Scientist: The target is a phage tail assembly chaperone from Burkholderiales: MAKLTLQPKPEFKGTVEIPSAGDGLVTIEVTFIHRTKTQLDEFIKTRTGVDDHVSFMDMVSGWDLKDKFNEDNVKLLLENYISAAQVTFQRYVALLVDGKAKN

The starting minibinder is: MSVYEEAIERLKRLREKQKDKPFLYEFYSSQISFLELIEKLEKEGRLTEETARKAREAAAEMLEVEEYDLESFGRLAEAFYRLIVALGSQ

In silico complex, binder last:
Amino acid sequence: MAKLTLQPKPEFKGTVEIPSAGDGLVTIEVTFIHRTKTQLDEFIKTRTGVDDHVSFMDMVSGWDLKDKFNEDNVKLLLENYISAAQVTFQRYVALLVDGKAKN
Amino acid sequence: MSVYEEAIERLKRLREKQKDKPFLYEFYSSQISFLELIEKLEKEGRLTEETARKAREAAAEMLEVEEYDLESFGRLAEAFYRLIVALGSQ
Repeated sequence: MAKLTLQPKPEFKGTVEIPSAGDGLVTIEVTFIHRTKTQLDEFIKTRTGVDDHVSFMDMVSGWDLKDKFNEDNVKLLLENYISAAQVTFQRYVALLVDGKAKN
Repeated sequence: MSVYEEAIERLKRLREKQKDKPFLYEFYSSQISFLELIEKLEKEGRLTEETARKAREAAAEMLEVEEYDLESFGRLAEAFYRLIVALGSQ
């Protein structure tokens, strides 16, 4: 029986490398929310006026940080790590569209 | 013209075609700003040889994108992510 199913898991794990002043790159593992091609296109087209923490939590449902995954801590992450929202978005799109980025 | 300047000009043209889609416009603007920073750092001798090589490769990949579609957007996203990682690792 083939391993591929037509209904992929609703979530998948991935790593994000976040630039950190003084520490180089900090890798975190996050749980991403799966989107189909049509859903991803709609997500990308509708980001105007949406705060970064809202977009982040629409892509990510959990992380491996010791801090609880919640709105306040997402806002804190994005406030303290200026690139975090953008690199997470880039990684998310890459993993969904281009299998090479999976590694 | 450097590969960075060529990539910046290409991204500016793609950005103008997406001016009715503000998120895409901002996405291209971020890439343009980062390429401008990378070129400045290379001219100042502040990039390692490894980072400069990776940066030029990413810029060249951006030059292969001539129009917007989801696949091209994903390719640009991967190239930009690699650039951020490369700079952060030096």

All structures, and all verdicts on whether binding rises, falls or holds, are computed rather than measured.

The first round changes the binder with Phe27→Lys and Val85→Trp. Phe27 rests on target Phe89 and Gln90, Val85 on target Glu17 and Leu25. Which way does predicted affinity move?

Colleague: Downward, with no reliable pose. Lysine may suit the aromatic contact poorly, or tryptophan may be too bulky.

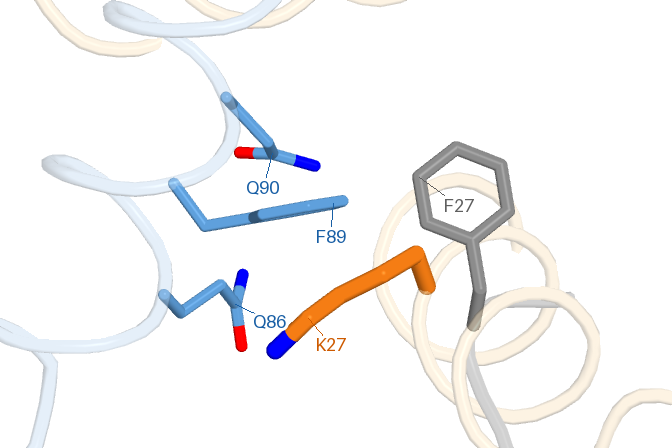
Phe27→Lys beside target Gln86, Phe89 and Gln90, with the old side chain gray, the new orange and the target blue. Throughout, dashed lines are the polar contacts of just the one model drawn; only those that persist from model to model count as bonds in the text.

Scientist: Binder Leu87 has no steady target contact. What happens with Leu87→Arg?

Colleague: Predicted binding deteriorates, and the pose is uncertain. Contacts don't explain it; perhaps leucine supports the binder's fold.

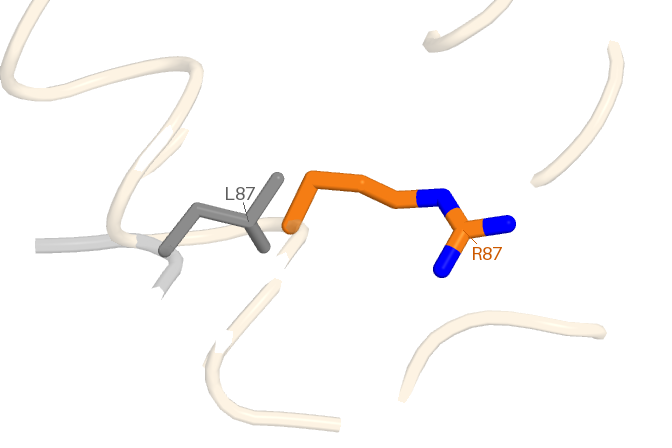
Leu87→Arg, with no target residue close enough to draw.

Scientist: Phe23 touches target Ile44, Arg47 and Phe89. Tyr81 hydrogen-bonds to target Glu17's backbone and lies against Val87, Gln90 and Arg91. What is expected from Phe23→Leu, Tyr81→Phe and Val85→Ile?

Colleague: Probably diminished binding, with no dependable pose. Phenylalanine lacks tyrosine's hydrogen-bonding hydroxyl, one possible cause.

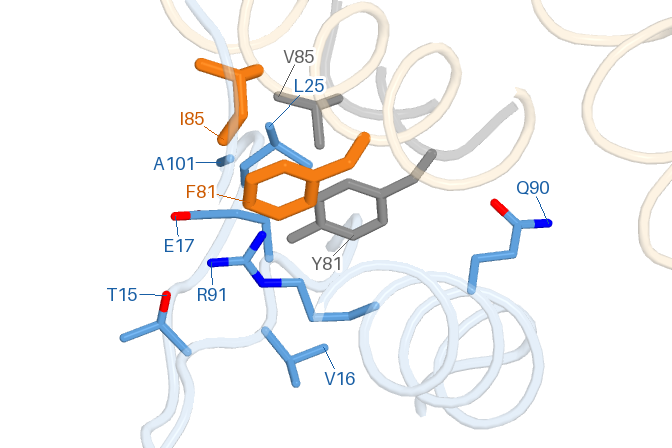
Tyr81→Phe and Val85→Ile near target Glu17, Leu25, Gln90 and Arg91.

Scientist: Glu78 touches target Ala101, and Phe80 target Gln86 and Gln90. How do Glu78→Gly and Phe80→Met change affinity?

Colleague: They are predicted to raise it greatly, and both carry forward. Gly78 grazes target Gln90 and Ala94, while Met80 keeps the Gln90 contact. Less bulk may let helix 4 sit better, though neither change is isolated.

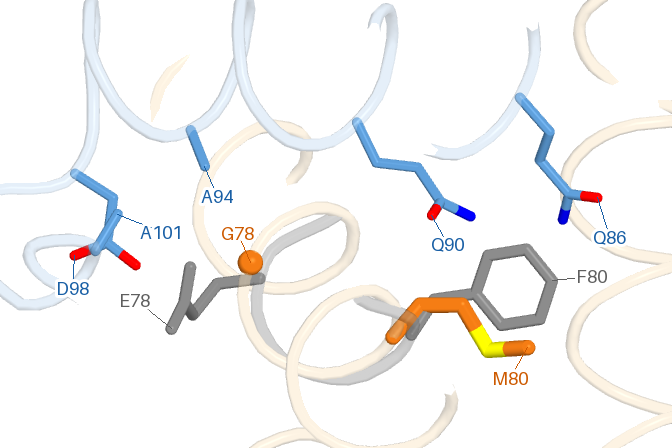
Glu78→Gly and Phe80→Met near target Gln86, Gln90, Ala94 and Ala101.

Scientist: Phe73 meets target Ile44, Phe89 and Val93; Ile84 meets target Pro19 and Val87. True or false: Phe73→Ile with Ile84→Phe changes binding very little.

Colleague: False; predicted binding deteriorates sharply, with no reliable pose. Isoleucine may underfill one hydrophobic patch, or phenylalanine overfill the other.

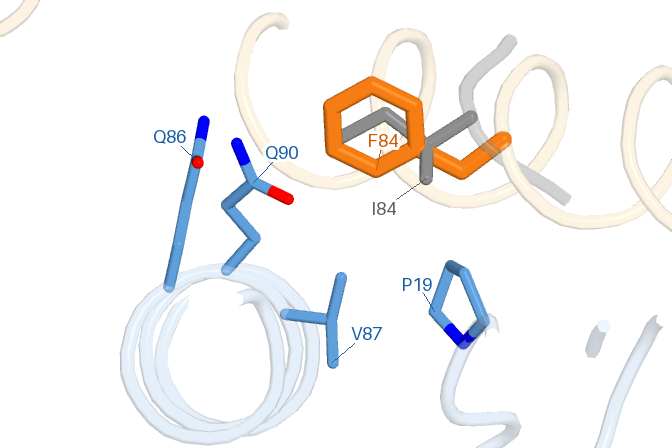
Ile84→Phe laid onto the earlier pose, near target Pro19 and Val87.

Scientist: Binder Gln31 has no steady target contact. Does Gln31→Ala beat the best design so far?

Colleague: Yes, it is predicted to bind better and is kept. Ala31 has no steady contact either, but binder Ser89 now reaches target Leu25. Alanine favors helices, so the benefit may be indirect.

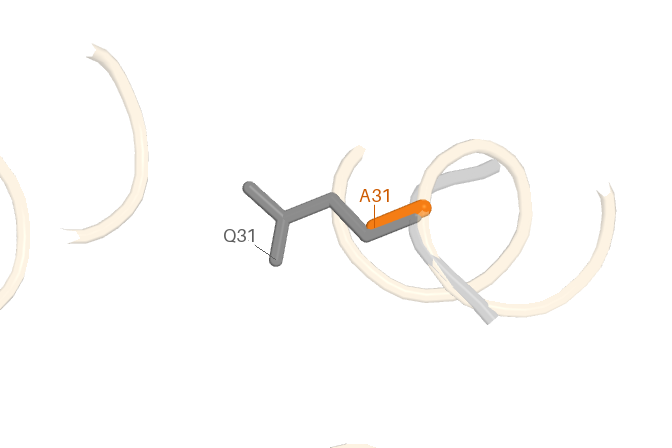
Gln31→Ala, with no target residue within drawing range.

Scientist: Phe23 now touches target Arg47, Thr48 and Phe89; Leu70, target Lys37 and Leu40; Ala77, target Gln90 and Val93. Where does affinity go with Phe23→Leu, Leu70→Gln and Ala77→Arg?

Colleague: Far downward in the prediction, with the pose unresolved. Glutamine may weaken nonpolar packing, and arginine may not fit alanine's space.

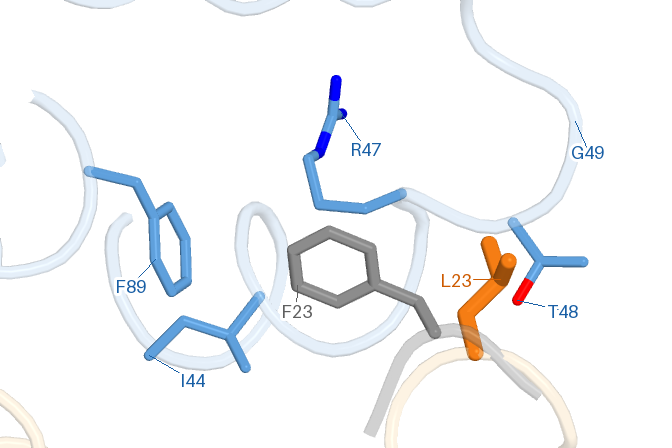
Phe23→Leu laid onto the earlier pose, near target Arg47, Thr48 and Phe89.

Scientist: Tyr81 hydrogen-bonds with target Glu17 and Gln90, and Val85 touches that Glu17. What happens with Tyr81→Gly and Val85→Ile?

Colleague: Predicted binding deteriorates greatly, and no clear pose emerges. Losing tyrosine's ring and hydroxyl is the likely cause, although Val85→Ile accompanies both Tyr81 replacements and could contribute.

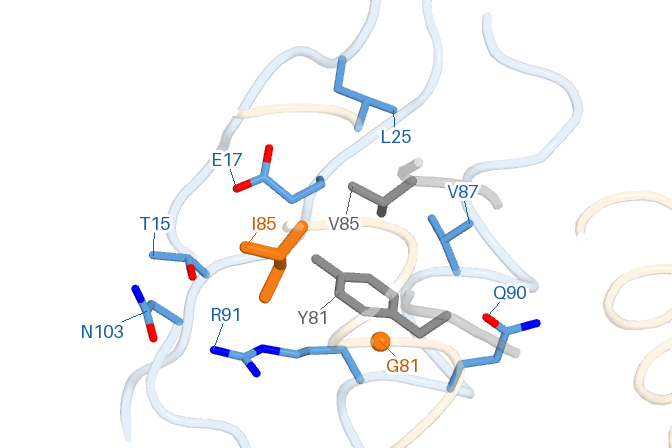
Tyr81→Gly and Val85→Ile near target Glu17, Val87, Gln90 and Arg91.

Scientist: What is expected from Phe23→Leu, removing the ring against target Arg47 and Phe89, plus Phe34→Met, at a position without steady target contact?

Colleague: Probably diminished binding. Leu23 keeps those partners and adds target Phe43, but its backbone hydrogen bond switches from target Thr48 to Gln86. Binder Phe27 and Ser30 lose contacts, suggesting helix 2 sits less well.

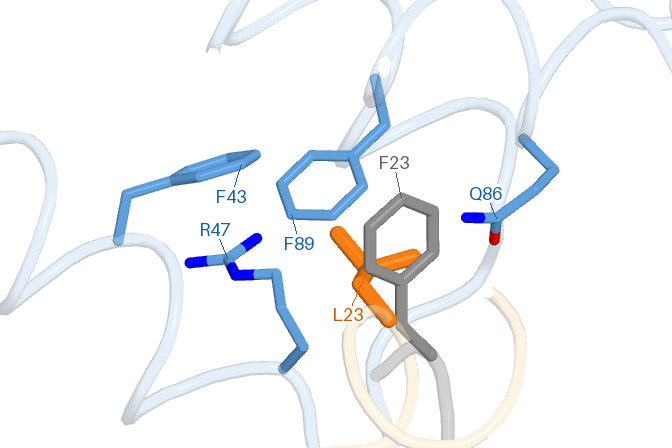
Phe23→Leu near target Phe43, Arg47, Gln86 and Phe89, with the old binder laid onto the new pose.

Scientist: Glu61 forms a salt bridge with target Lys102, Leu63 has no steady partner, and Met80 touches target Gln90. Do Glu61→Asp, Leu63→Ala and Met80→Gln make a better binder?

Colleague: No, the designs are predicted to be on par, so nothing is kept. The shorter Asp61 loses the bridge, which therefore seems dispensable, while Gln80 still meets target Gln90.

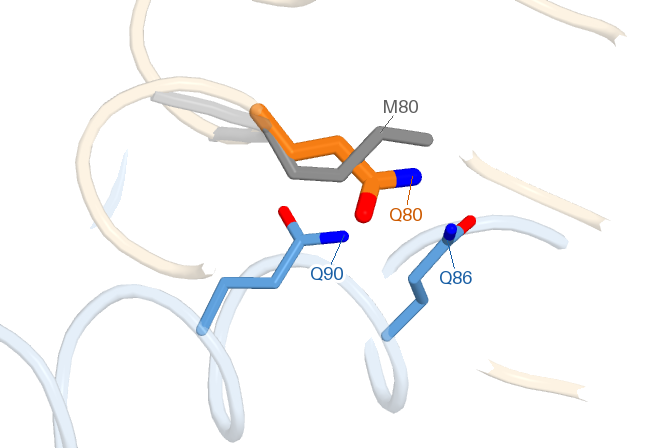
Met80→Gln beside target Gln86 and Gln90.

Scientist: Ala77 sits against target Gln90 and Val93, and Gly88 skims target Gly24 and Leu25. How do Ala77→Met and Gly88→Met change affinity?

Colleague: They lower predicted affinity greatly. Met77 adds target Phe89 and Met88 meets target Pro19 and Leu25, but binder Phe27, Ser30 and Met80 lose contacts. The extra bulk may wedge the surfaces apart.

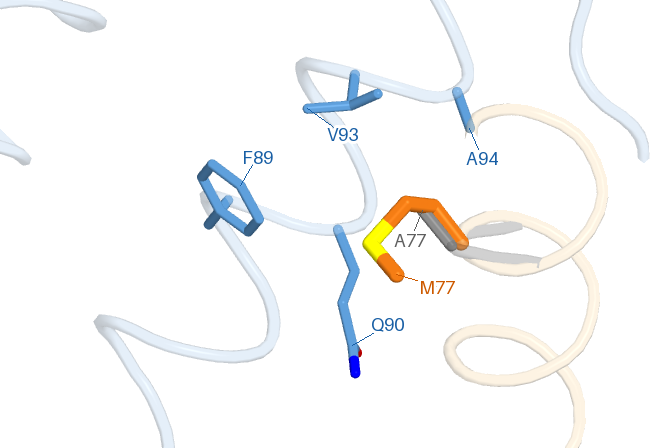
Ala77→Met among target Phe89, Gln90, Val93 and Ala94.

Scientist: Pro22 touches target Thr48, and Glu71 target Val97. True or false: Pro22→Val with Glu71→Met changes binding very little.

Colleague: True, as predicted, and neither is kept. Both retain their partners, suggesting these contacts tolerate other side chains.

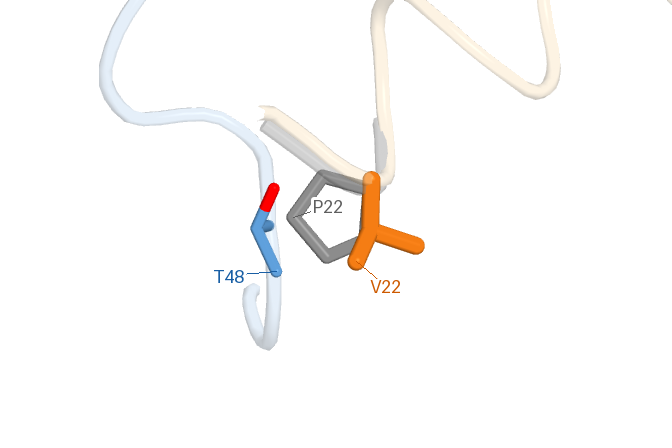
Pro22→Val beside target Thr48.

Scientist: Binder loop residues Lys21 and Arg46 lack steady target contacts, and Gly88 only brushes target Gly24 and Leu25. Which way does affinity move with Lys21→Asn, Arg46→Lys and Gly88→Ala?

Colleague: Upward in the prediction, and all carry forward. Asn21 hydrogen-bonds to target Thr48 and Lys45's backbone, Ala88 nestles against target Pro19 and Leu25, and Lys46 has no steady partner. Binder Tyr68 also engages target Asp41 and Lys45. The new hydrogen bonds, a well-fitting methyl group or both may help.

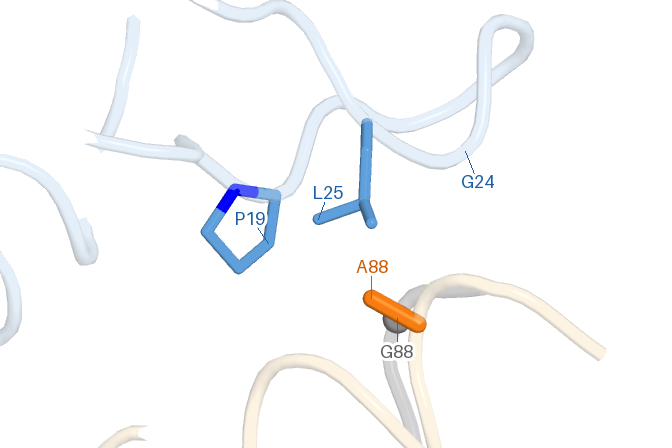
Gly88→Ala beside target Pro19, Gly24 and Leu25.

Scientist: Phe23 and Phe73 both touch target Phe89, and Tyr68 hydrogen-bonds to target Asp41. What happens with Phe23→Trp, Tyr68→Gln and Phe73→Gln?

Colleague: Predicted binding deteriorates sharply. The pose shifts: Trp23 reaches target Asp52, Ser55 and Met59, but Gln68 disengages and Gln73 merely grazes target Val93. Lost aromatic packing probably outweighs tryptophan's gains.

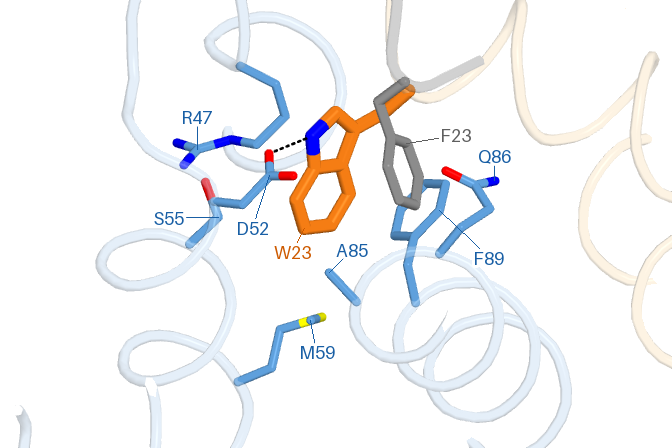
Phe23→Trp near target Asp52, Ser55, Met59 and Phe89, with the old binder laid onto the new pose.

Scientist: Leu24 touches target Ile44, Tyr68 holds target Asp41 and Lys45, and Gly78 skims target Gln90 and Ala94. What is expected from Leu24→Ile, Tyr68→Met and Gly78→Val?

Colleague: Probably much diminished binding. Ile24 adds target Phe89, Val78 presses on target Ala94 and Asp98, and Met68 disengages as the pose shifts. Crowding by valine or losing tyrosine's hydrogen bond could be responsible.

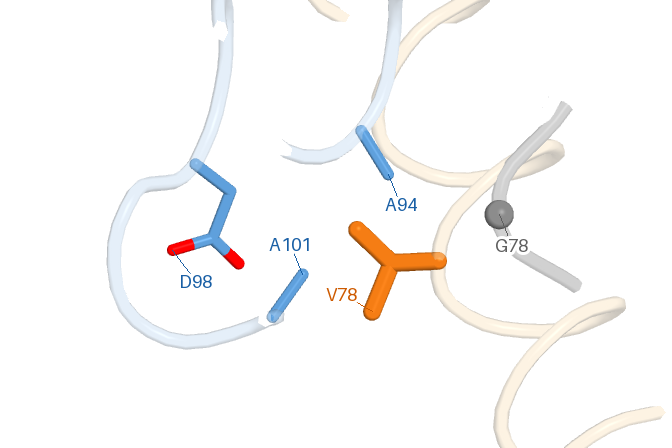
Gly78→Val near target Ala94, Asp98 and Ala101.

Scientist: Ser30 hydrogen-bonds to target Gln86. Is the Ser30→His version a better binder?

Colleague: No, it is predicted to be on par, so serine stays. His30 only brushes target Gln86, suggesting that hydrogen bond matters little.

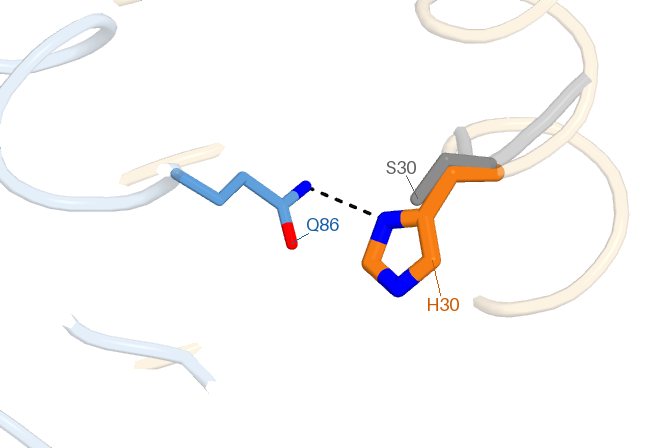
Ser30→His beside target Gln86.

Scientist: With Pro22 on target Thr48, Ser30 on Gln86 and Phe73 on the hydrophobic patch, how do Pro22→Tyr, Ser30→His and Phe73→Val change affinity?

Colleague: They lower predicted affinity greatly. In a shifted pose, Tyr22 hydrogen-bonds to target Asp52 and Ser55, and His30 to target Gln90, while Val73 scarcely reaches target Val93. Ser30→His alone is neutral, so suspicion falls on the lost ring or the bulky Tyr22.

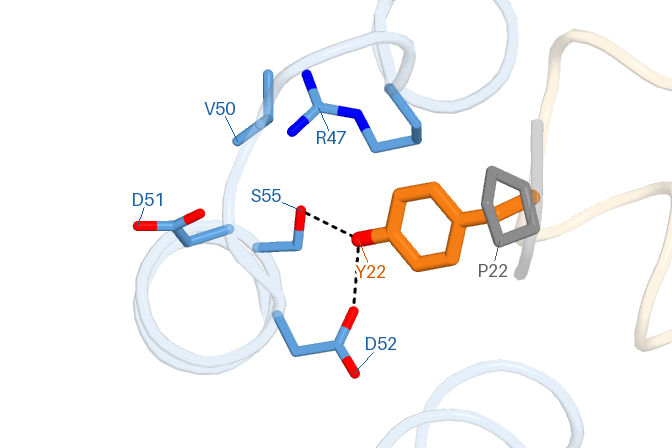
Pro22→Tyr near target Arg47, Asp52 and Ser55, with the old binder laid onto the new pose.

Scientist: Phe27 rests on target Phe89, and Arg82 on target Lys102 and Asn103. True or false: Phe27→Ser with Arg82→Tyr changes binding very little.

Colleague: False; predicted binding falls steeply. Neither new residue holds a steady contact, and binder Leu24, Phe73 and Met80 lose some packing. Removing Phe27 may loosen the hydrophobic cluster.

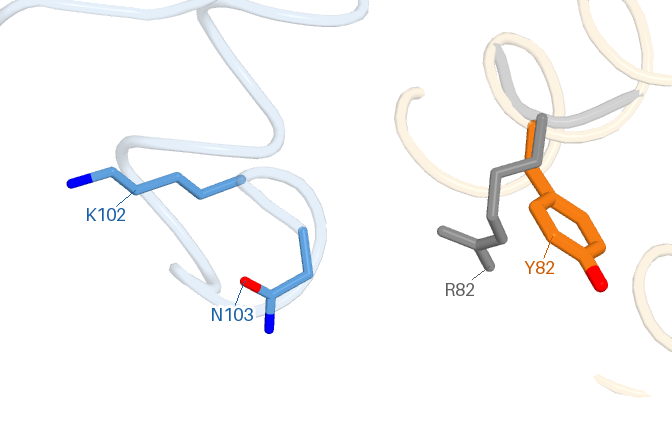
Arg82→Tyr near target Lys102 and Asn103.

Scientist: Asn21 hydrogen-bonds to target Lys45 and Thr48, Ala31 has no steady partner, and Met80 touches target Gln90. Where does affinity go with Asn21→Glu, Ala31→Arg and Met80→Leu?

Colleague: Far downward, by prediction. Arg31 hydrogen-bonds to target Gln90 and Leu80 touches it, but Glu21 disengages and binder residues 22 to 24 lose packing. Glutamate cannot donate hydrogen bonds as asparagine does, which may release this stretch.

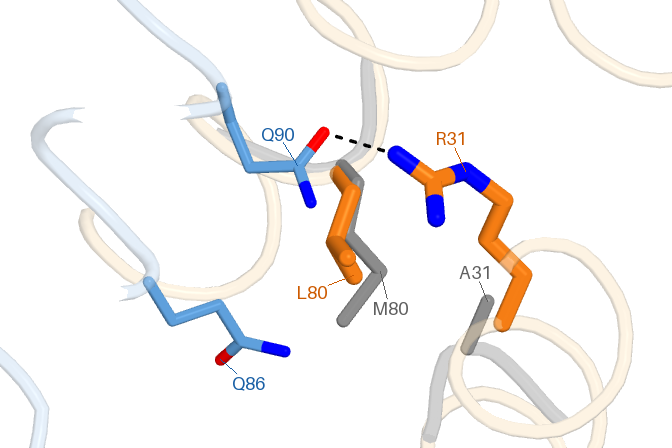
Met80→Leu and Ala31→Arg near target Gln86 and Gln90.

Scientist: Which design is best overall?

Colleague: The one carrying Lys21→Asn, Gln31→Ala, Arg46→Lys, Glu78→Gly, Phe80→Met and Gly88→Ala. It has a confidently modelled interface and is predicted to bind far better than the start: MSVYEEAIERLKRLREKQKDNPFLYEFYSSAISFLELIEKLEKEGKLTEETARKAREAAAEMLEVEEYDLESFGRLAGAMYRLIVALASQ

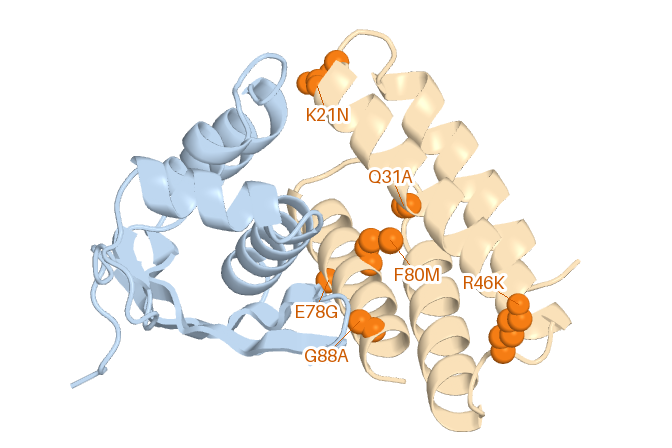
The final complex, target pale blue and binder pale orange, with side chains that differ from the start as orange spheres.

Scientist: What does this target want from a binder?

Colleague: The predictions favor a hydrophobic cluster of binder Phe23, Leu24, Phe27 and Phe73 over target Ile44, Phe89 and Val93. Along helix 4, they favor Tyr81 hydrogen-bonding to target Glu17's backbone, with nonpolar Ile84, Val85 and Ala88 covering target Pro19, Leu25 and Val87. Binder Asn21 and Tyr68 supply hydrogen bonds to target Lys45, Thr48 and Asp41.

They also favor small residues at binder positions 31, 77, 78 and 88, and leucine over arginine at 87, while 30, 61, 71 and 80 tolerate some variation. Most of this is inferred from combined changes, but the predictions argue against stripping the cluster's rings or either interface tyrosine, and against adding bulk where helix 4 lies close to the target, even when that creates new contacts.